# Reading an antibody interface with a MarR family regulator

The target was a DNA-binding transcriptional regulator of the MarR family, from Eubacteriales.

Target sequence: MNVNNSLSRRVGHITKCTQQHMDTALKPLELSSGSYPFILTLSDEEGINLEKLSRRIHVDKAMSTRTIQKLILLGYIKKLPDSKDQRACKLYLTDKAKEAVPVIRKALYDWIDQITVDIPEDKLEELYGMLDTILARAEEK

The binder was an antibody Fv made of heavy-chain (HC) and light-chain (LC) variable domains.

Starting design: VH: QVQLVQSGAEVKKPGASVKVSCKAFGYTDNKYYIHWVRQAPGQGLEWVGWISMADGKTKYAQKFQGRVTMTRDTSISTAYMELSRLRSDDTAVYYCARRIGRGEPKALGVWGQGTMVTVSS VL: DIQMTQSPSSVSASVGDRVTIACRASQDVSEFLNWYQQRPGKAPQLLIYAADILQSGVPSRFSGSGSGTDFTLTINSLQPEDFATYYCQQGDSSPLTFGGGTKLEIK

Modelled complex:
Amino acid sequence: MNVNNSLSRRVGHITKCTQQHMDTALKPLELSSGSYPFILTLSDEEGINLEKLSRRIHVDKAMSTRTIQKLILLGYIKKLPDSKDQRACKLYLTDKAKEAVPVIRKALYDWIDQITVDIPEDKLEELYGMLDTILARAEEK
Amino acid sequence: QVQLVQSGAEVKKPGASVKVSCKAFGYTDNKYYIHWVRQAPGQGLEWVGWISMADGKTKYAQKFQGRVTMTRDTSISTAYMELSRLRSDDTAVYYCARRIGRGEPKALGVWGQGTMVTVSS
Amino acid sequence: DIQMTQSPSSVSASVGDRVTIACRASQDVSEFLNWYQQRPGKAPQLLIYAADILQSGVPSRFSGSGSGTDFTLTINSLQPEDFATYYCQQGDSSPLTFGGGTKLEIK
């Protein structure tokens, strides 16, 4: 049984619009809505393996593998062997990626500014708190 | 294009009150906060609080609770900060500021020129 | 309240030097750390926001880094106009709190 959920539809459409914006904004960097989250996640913690990275981004391991391979070819990510597990690698940002991080985050902040312009700042903070509560419950499941 | 212009310097005696104004130019709506930050001579920056221009909600730093009152007049795009029961250690430059952007980093990107408040007997 | 600790409190340096200023938050503020420059007698000016994003018009010799509790402002190839006081500020939660400042002086 499929039920059209008003919250689910709103979040999904906002996400799609955000992805379209980021695809356009990041095109000069050869990055996309499918790839930039890998760079941002590694910016928070370098030296993690693919499995941990996939879990943090909520992308399956096969898709993550393809995306990481592309980012390595573009010169954004490097991987180093894990000396304790020959079949595992640790992932790191290159200097190119470190220079791209602030550009990526600015594009996202600018987008959020545009789509929230009509909402008073105190209401926007309340909305963020409610979304965090919803997200925490969603991640428990 | 966007700027904040504050009222002029004030000299007050201990126990008095002071009301500083901050007029906003170049804004098209009232969907923003005005923050107030002070700086004692030779000292660092201290956040006093904010007021929502939209609905007049306020939040004050605990240190100023009970002595500060922030108001606004949306018809002239002006915020006010009143500090009562002044003490000599309230001598400071008082800045109004507005954050740049609406996202999570609450960065203050637009500042008024500052209002010197001197409290002396 | 989130306490912000800056170090050093002052630095003497020459034109052309590289200067690094540290800022530590008493709890995790993610990347919501901002840097301000204040010249004598002037209002503070936003320099860097969200740890490492340069405000429009800020020269590329300024850079920021860090996440969580530990943050750094770096000035490469110091210029005469960079002699000022620098403040960090967390923007994660109210009350907004500032570091104690770092005065950068000409040697």

The site ran from a helical patch around P102, R105, K106 and Y109, past D113 and T116, through the V117–P120 loop and into an acidic helix bearing E121, D122 and E125. The LC faced the first patch, HC CDR3 lay across the middle, and HC CDR1 and CDR2 met the acidic end.

Binder residues always carry HC or LC, and residues without a prefix are the target's. Numbering is sequential along each chain and follows no antibody scheme. Each variant was compared with the parent, the best design at that point. The structures and binding effects, however plausible, were computed rather than measured.

## 1. LC A50M

LC A50M was predicted to be strongly deleterious. In the parent, this CDR2 alanine rested against target Y109. With methionine, the complex could not be modelled reliably, suggesting that the longer side chain had no room beside the ring. Alanine was kept.

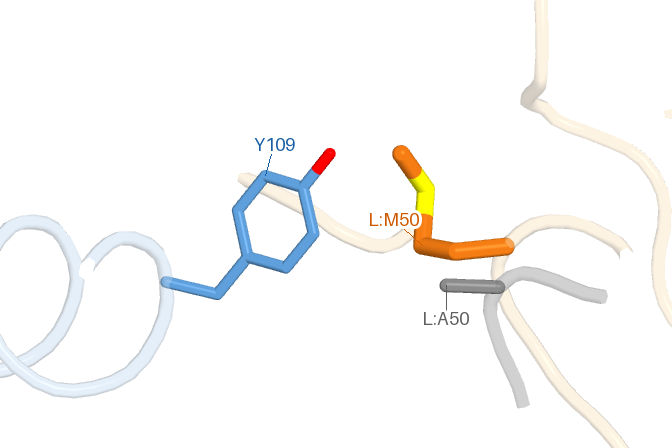
LC A50M is shown beside target Y109, with the old side chain in gray, the new one in orange and the target residue in blue. Each close-up shows one of several predicted models, with close polar atoms joined by dashes; a bond that most other predictions lack is treated as absent in the text.

## 2. HC Y32F

The prediction for HC Y32F was neutral. Tyrosine and phenylalanine both only grazed target E121 from this CDR1 position, so the hydroxyl that distinguishes them probably contributed little. The parent was unchanged.

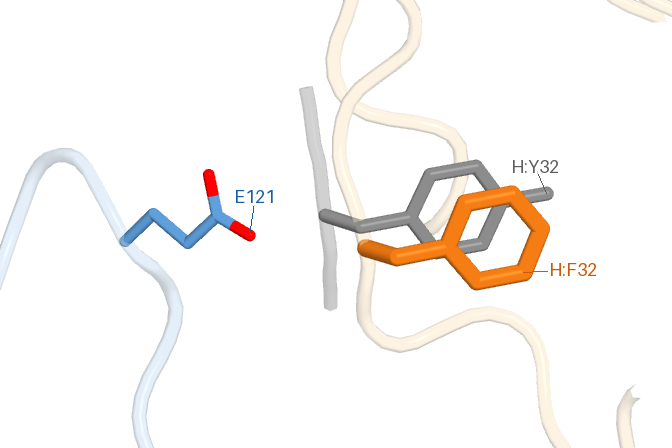
HC Y32F is shown with target E121.

## 3. LC A50L

LC A50L was expected to hurt badly. Replacing the methyl group that met target Y109 with a branched side chain left no dependable binding geometry. Leucine and methionine are both hydrophobic, so their shared outcome pointed to size as the likely problem. Alanine again stayed.

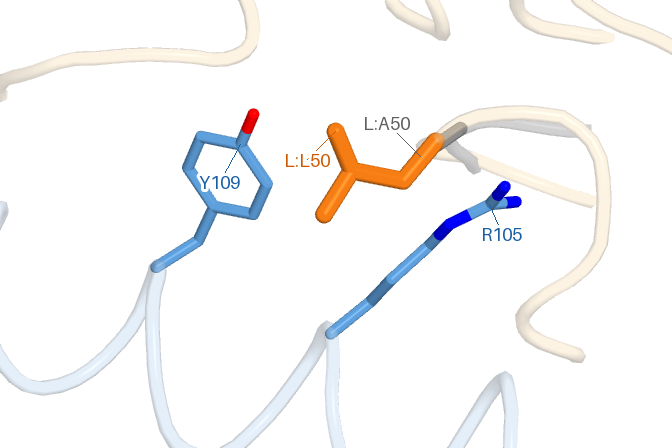
LC A50L is shown with target R105 and Y109.

## 4. LC D52Y

LC D52Y was predicted to be neutral and was not adopted. The CDR2 aspartate had touched target P102 and formed a salt bridge with R105, whereas tyrosine leaned on V101. Meanwhile, LC E31 gained a salt bridge to R105, which may have offset the one lost.

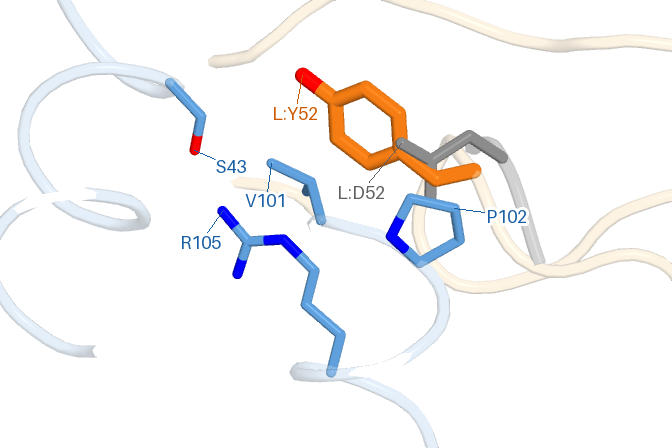
LC D52Y is shown with target S43, V101, P102 and R105.

## 5. LC S94Y

LC S94Y was expected to help, and this variant became the parent. The CDR3 serine had made no lasting contact with the target, while tyrosine reached just far enough to brush E125. So faint a contact did not fully explain the gain.

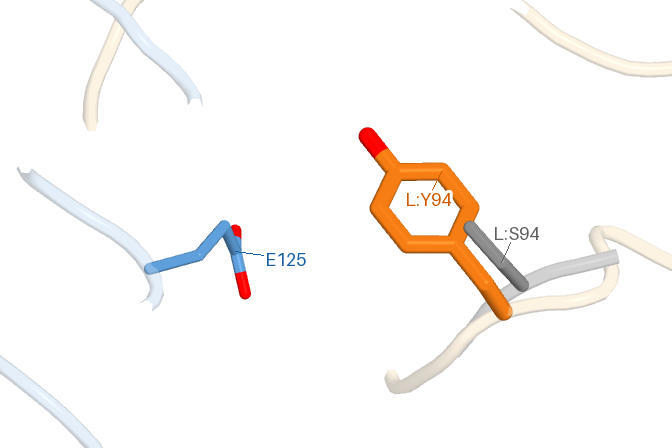
LC S94Y is shown with target E125.

## 6. LC I53D

A strongly deleterious effect was predicted for LC I53D. The CDR2 isoleucine had nestled among target P102, R105, K106 and Y109, and with aspartate the binder could not be placed with confidence. An acid might seem suited to arginine and lysine, but their long carbon stems, together with proline and tyrosine, probably offered a nonpolar surface. Isoleucine was retained.

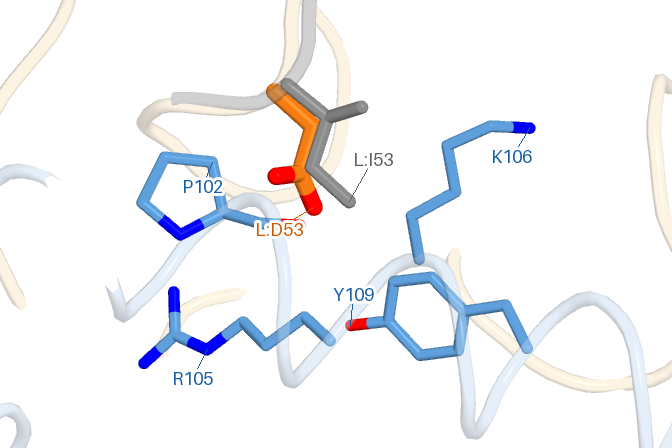
LC I53D is shown with target P102, R105, K106 and Y109.

## 7. HC K31I

HC K31I was expected to hurt. The CDR1 lysine had lain against D118 and P120 in the target's loop. Isoleucine held no consistent contact, and HC Y33 also lost its packing against D122. A long, flexible, positive side chain probably suited this acidic edge better than a short, branched one, and lysine stayed.

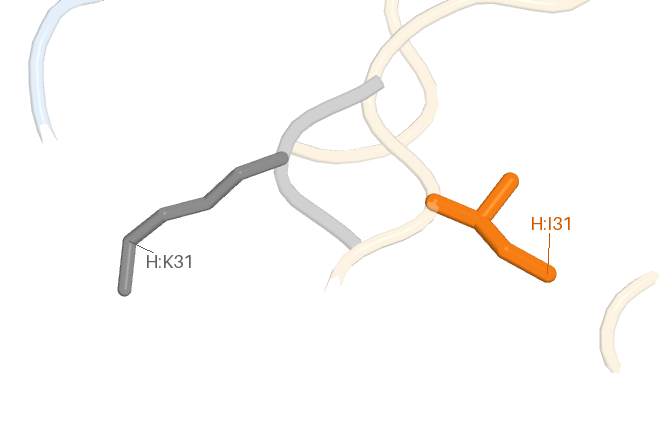
HC K31I is shown with the old binder laid onto the new pose and no target residue close enough to be drawn.

## 8. LC E31V

LC E31V was expected to make little difference. The CDR1 glutamate had packed against target R105, formed a salt bridge with it and hydrogen-bonded to Y109. Valine kept only the packing. The polar contacts may have brought little net benefit, as often happens where water competes for them. The parent stood.

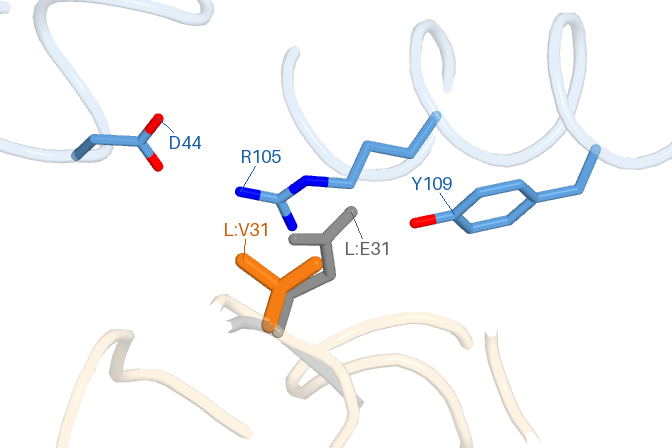
LC E31V is shown with target D44, R105 and Y109.

## 9. HC R102D

HC R102D was predicted to be highly deleterious and was set aside. The CDR3 arginine had hydrogen-bonded to the backbone of target T116 and I119 and lain against T116 and V117, while its own backbone bonded to D113. Aspartate gave no trustworthy model of the complex. Its short, negative side chain cannot normally donate hydrogen bonds to carbonyls, and nearby target acids probably repelled it.

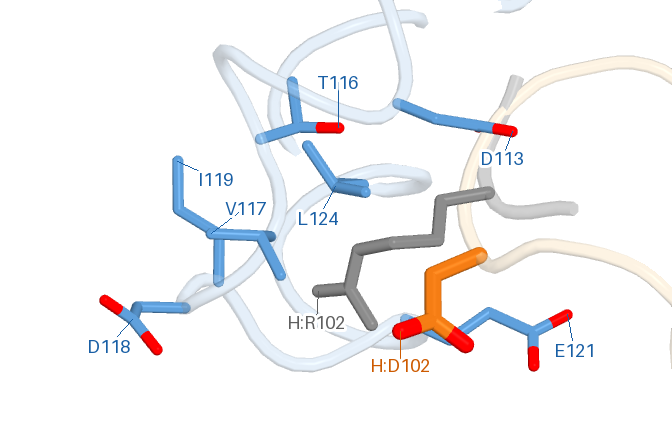
HC R102D is shown with target residues including D113, T116, V117 and I119.

## 10. HC R102N

For HC R102N, the prediction was deleterious, though less so than for aspartate. Asparagine preserved the hydrogen bonds to the backbone of target T116 and I119 but lost arginine's packing and the bond to D113. Elsewhere, HC P105 left Y109 and LC Y94 gained a hydrogen bond to E121. Donating hydrogen bonds was apparently only part of arginine's role, and arginine remained.

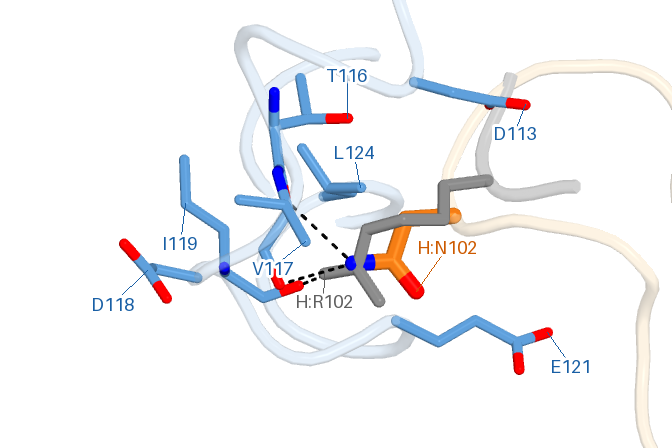
HC R102N is shown with target residues including D113, T116, V117 and I119.

## 11. LC D52S

LC D52S was predicted to be strongly beneficial, making LC S94Y + LC D52S the parent. Serine gave up the salt bridge to target R105 and only skimmed V101, P102 and R105. The new contacts appeared on the other chain: HC Y33 settled against E125, and HC S52 packed against and hydrogen-bonded to D122.

LC E31 already paired with R105, so the aspartate may have been dispensable. Since tyrosine here had been neutral, serine's small size perhaps let the whole Fv seat better.

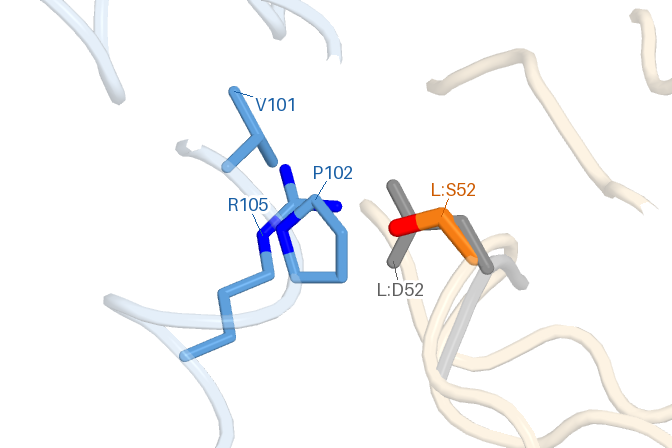
LC D52S is shown with target V101, P102 and R105.

## 12. HC Y33P

HC Y33P was expected to hurt and was not carried forward. The CDR1 tyrosine had spread across target E121, D122 and E125, with its backbone hydrogen-bonded to E121. Proline, which lacks both an aromatic ring and a backbone NH, kept only the packing against E121.

Nearby, HC K31 lost its hydrogen bonds to D118 and E121 and its contact with P120. New contacts from HC K31 to V117, and from HC W50 and HC K57 to D122, apparently did not compensate.

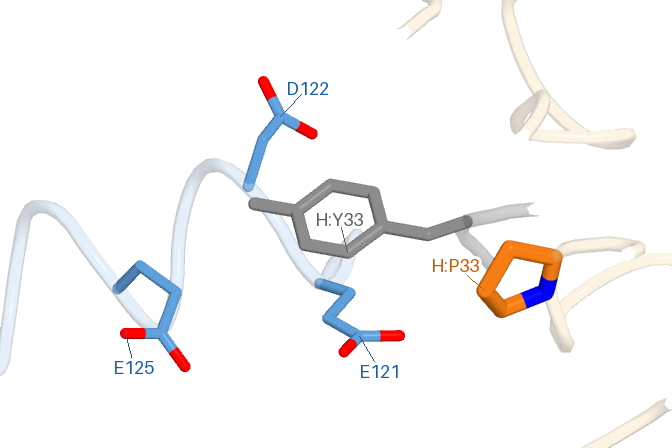
HC Y33P is shown with target E121, D122 and E125.

## 13. HC G101R

A neutral effect was predicted for HC G101R. The CDR3 glycine had scarcely met target D113 and E121, whereas arginine rested on Y109 and formed salt bridges with D110 and D113. However, it also brought positive charge close to K106, and HC Y33 lost its packing against E125. Gains and costs plausibly cancelled, and glycine stayed.

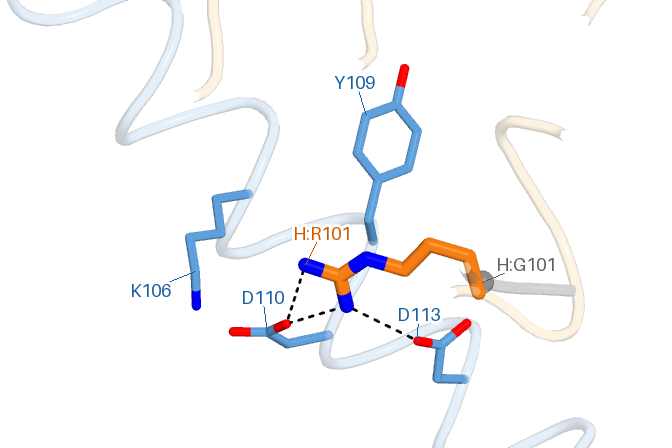
HC G101R is shown with target K106, Y109, D110 and D113.

## 14. LC E31L

LC E31L was expected to hurt severely. Like valine earlier, leucine kept the packing against target R105 but lost the salt bridge and the hydrogen bond to Y109. This time the HC shifted too, losing the HC K31 backbone bond to E121, the HC Y33 contact with E125 and the HC S52 bond to D122. In exchange, HC K57 paired with D122 and HC R99 packed against E121.

Local contacts did not explain the contrast with valine. Leucine's shape may have mattered, or the glutamate may have become more important once LC D52S had removed the other salt bridge to R105. Glutamate was kept.

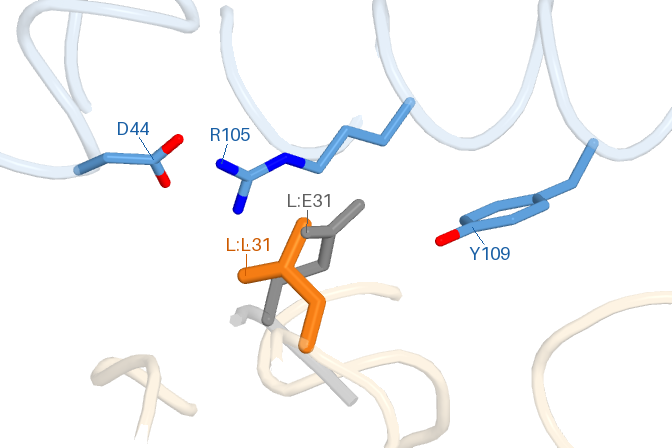
LC E31L is shown with target D44, R105 and Y109.

## 15. HC R102Y

HC R102Y was predicted to be deleterious. Tyrosine retained the backbone bond to target D113 and the contact with V117, but lost the hydrogen bonds to T116 and I119 and the packing against T116 and L124. HC K31 also lost contacts with D118, P120 and E121, while HC Y33, HC W50 and HC K57 gained contacts with D122.

Asparagine had preserved mainly hydrogen bonding, and tyrosine some of the packing. Arginine, which stayed, seemed to be favored because it supplied both.

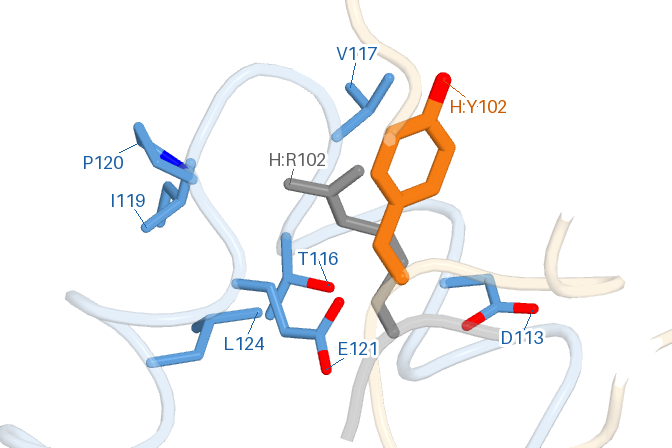
HC R102Y is shown with target residues including D113, T116, V117, I119 and L124.

## 16. LC F32Y

LC F32Y was expected neither to help nor to hurt. The CDR1 phenylalanine had sat against target Y109, and tyrosine touched it more lightly. The added hydroxyl found no evident partner on the target, and the parent was unchanged.

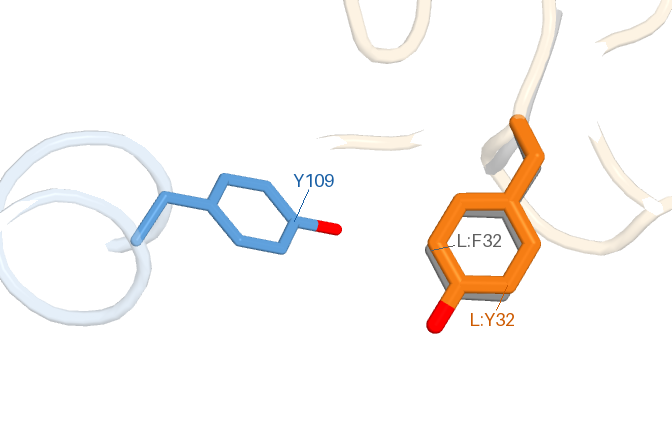
LC F32Y is shown with target Y109.

## 17. HC D55S

HC D55S was predicted to be beneficial and was carried forward. The CDR2 aspartate had held a negative charge close to target D122. Serine hydrogen-bonded to that residue instead, probably turning a repulsion into an attraction. HC Y33 also gained a hydrogen bond to E125, although HC K31 lost its hydrogen bond and salt bridge to D118, and HC R99 lost a salt bridge to E125.

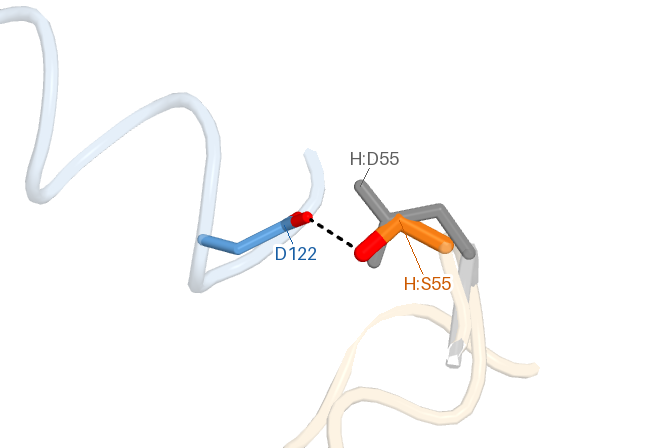
HC D55S is shown with target D122.

## The resulting design and what the target favors

The best design was LC S94Y + LC D52S + HC D55S. It was predicted to bind far better than the start, and its interface was modelled with confidence.

Final design: VH: QVQLVQSGAEVKKPGASVKVSCKAFGYTDNKYYIHWVRQAPGQGLEWVGWISMASGKTKYAQKFQGRVTMTRDTSISTAYMELSRLRSDDTAVYYCARRIGRGEPKALGVWGQGTMVTVSS VL: DIQMTQSPSSVSASVGDRVTIACRASQDVSEFLNWYQQRPGKAPQLLIYAASILQSGVPSRFSGSGSGTDFTLTINSLQPEDFATYYCQQGDSYPLTFGGGTKLEIK

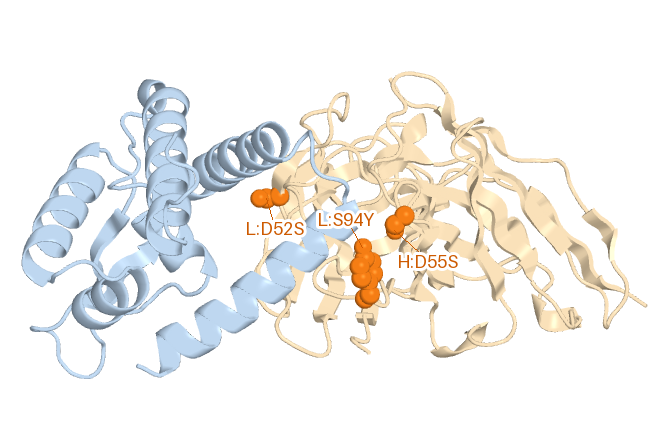
The whole final complex is shown with the target in pale blue, the binder in pale orange and the side chains that differ from the start as orange spheres.

At the patch around target Y109, the predictions favored a small residue at LC 50, a nonpolar isoleucine at LC 53 and a small, uncharged serine at LC 52. Alongside that serine, they supported keeping LC E31 as the charged partner of R105.

Along the target's loop, they favored arginine at HC 102, for both backbone hydrogen bonds and packing, and a long lysine at HC 31. At the acidic helix, they favored the aromatic ring of HC Y33 and a neutral hydrogen-bond donor at HC 55, with HC S52 also bonding to D122 and HC R99 pairing with E121. Tyrosine was preferred to serine at LC 94, for less clear reasons.

The predictions argued against bulk at LC 50, acids at LC 53, HC 55 or HC 102, proline at HC 33, isoleucine at HC 31 and leucine at LC 31. Overall, they favored close fit and well-placed hydrogen bonds over simply adding salt bridges.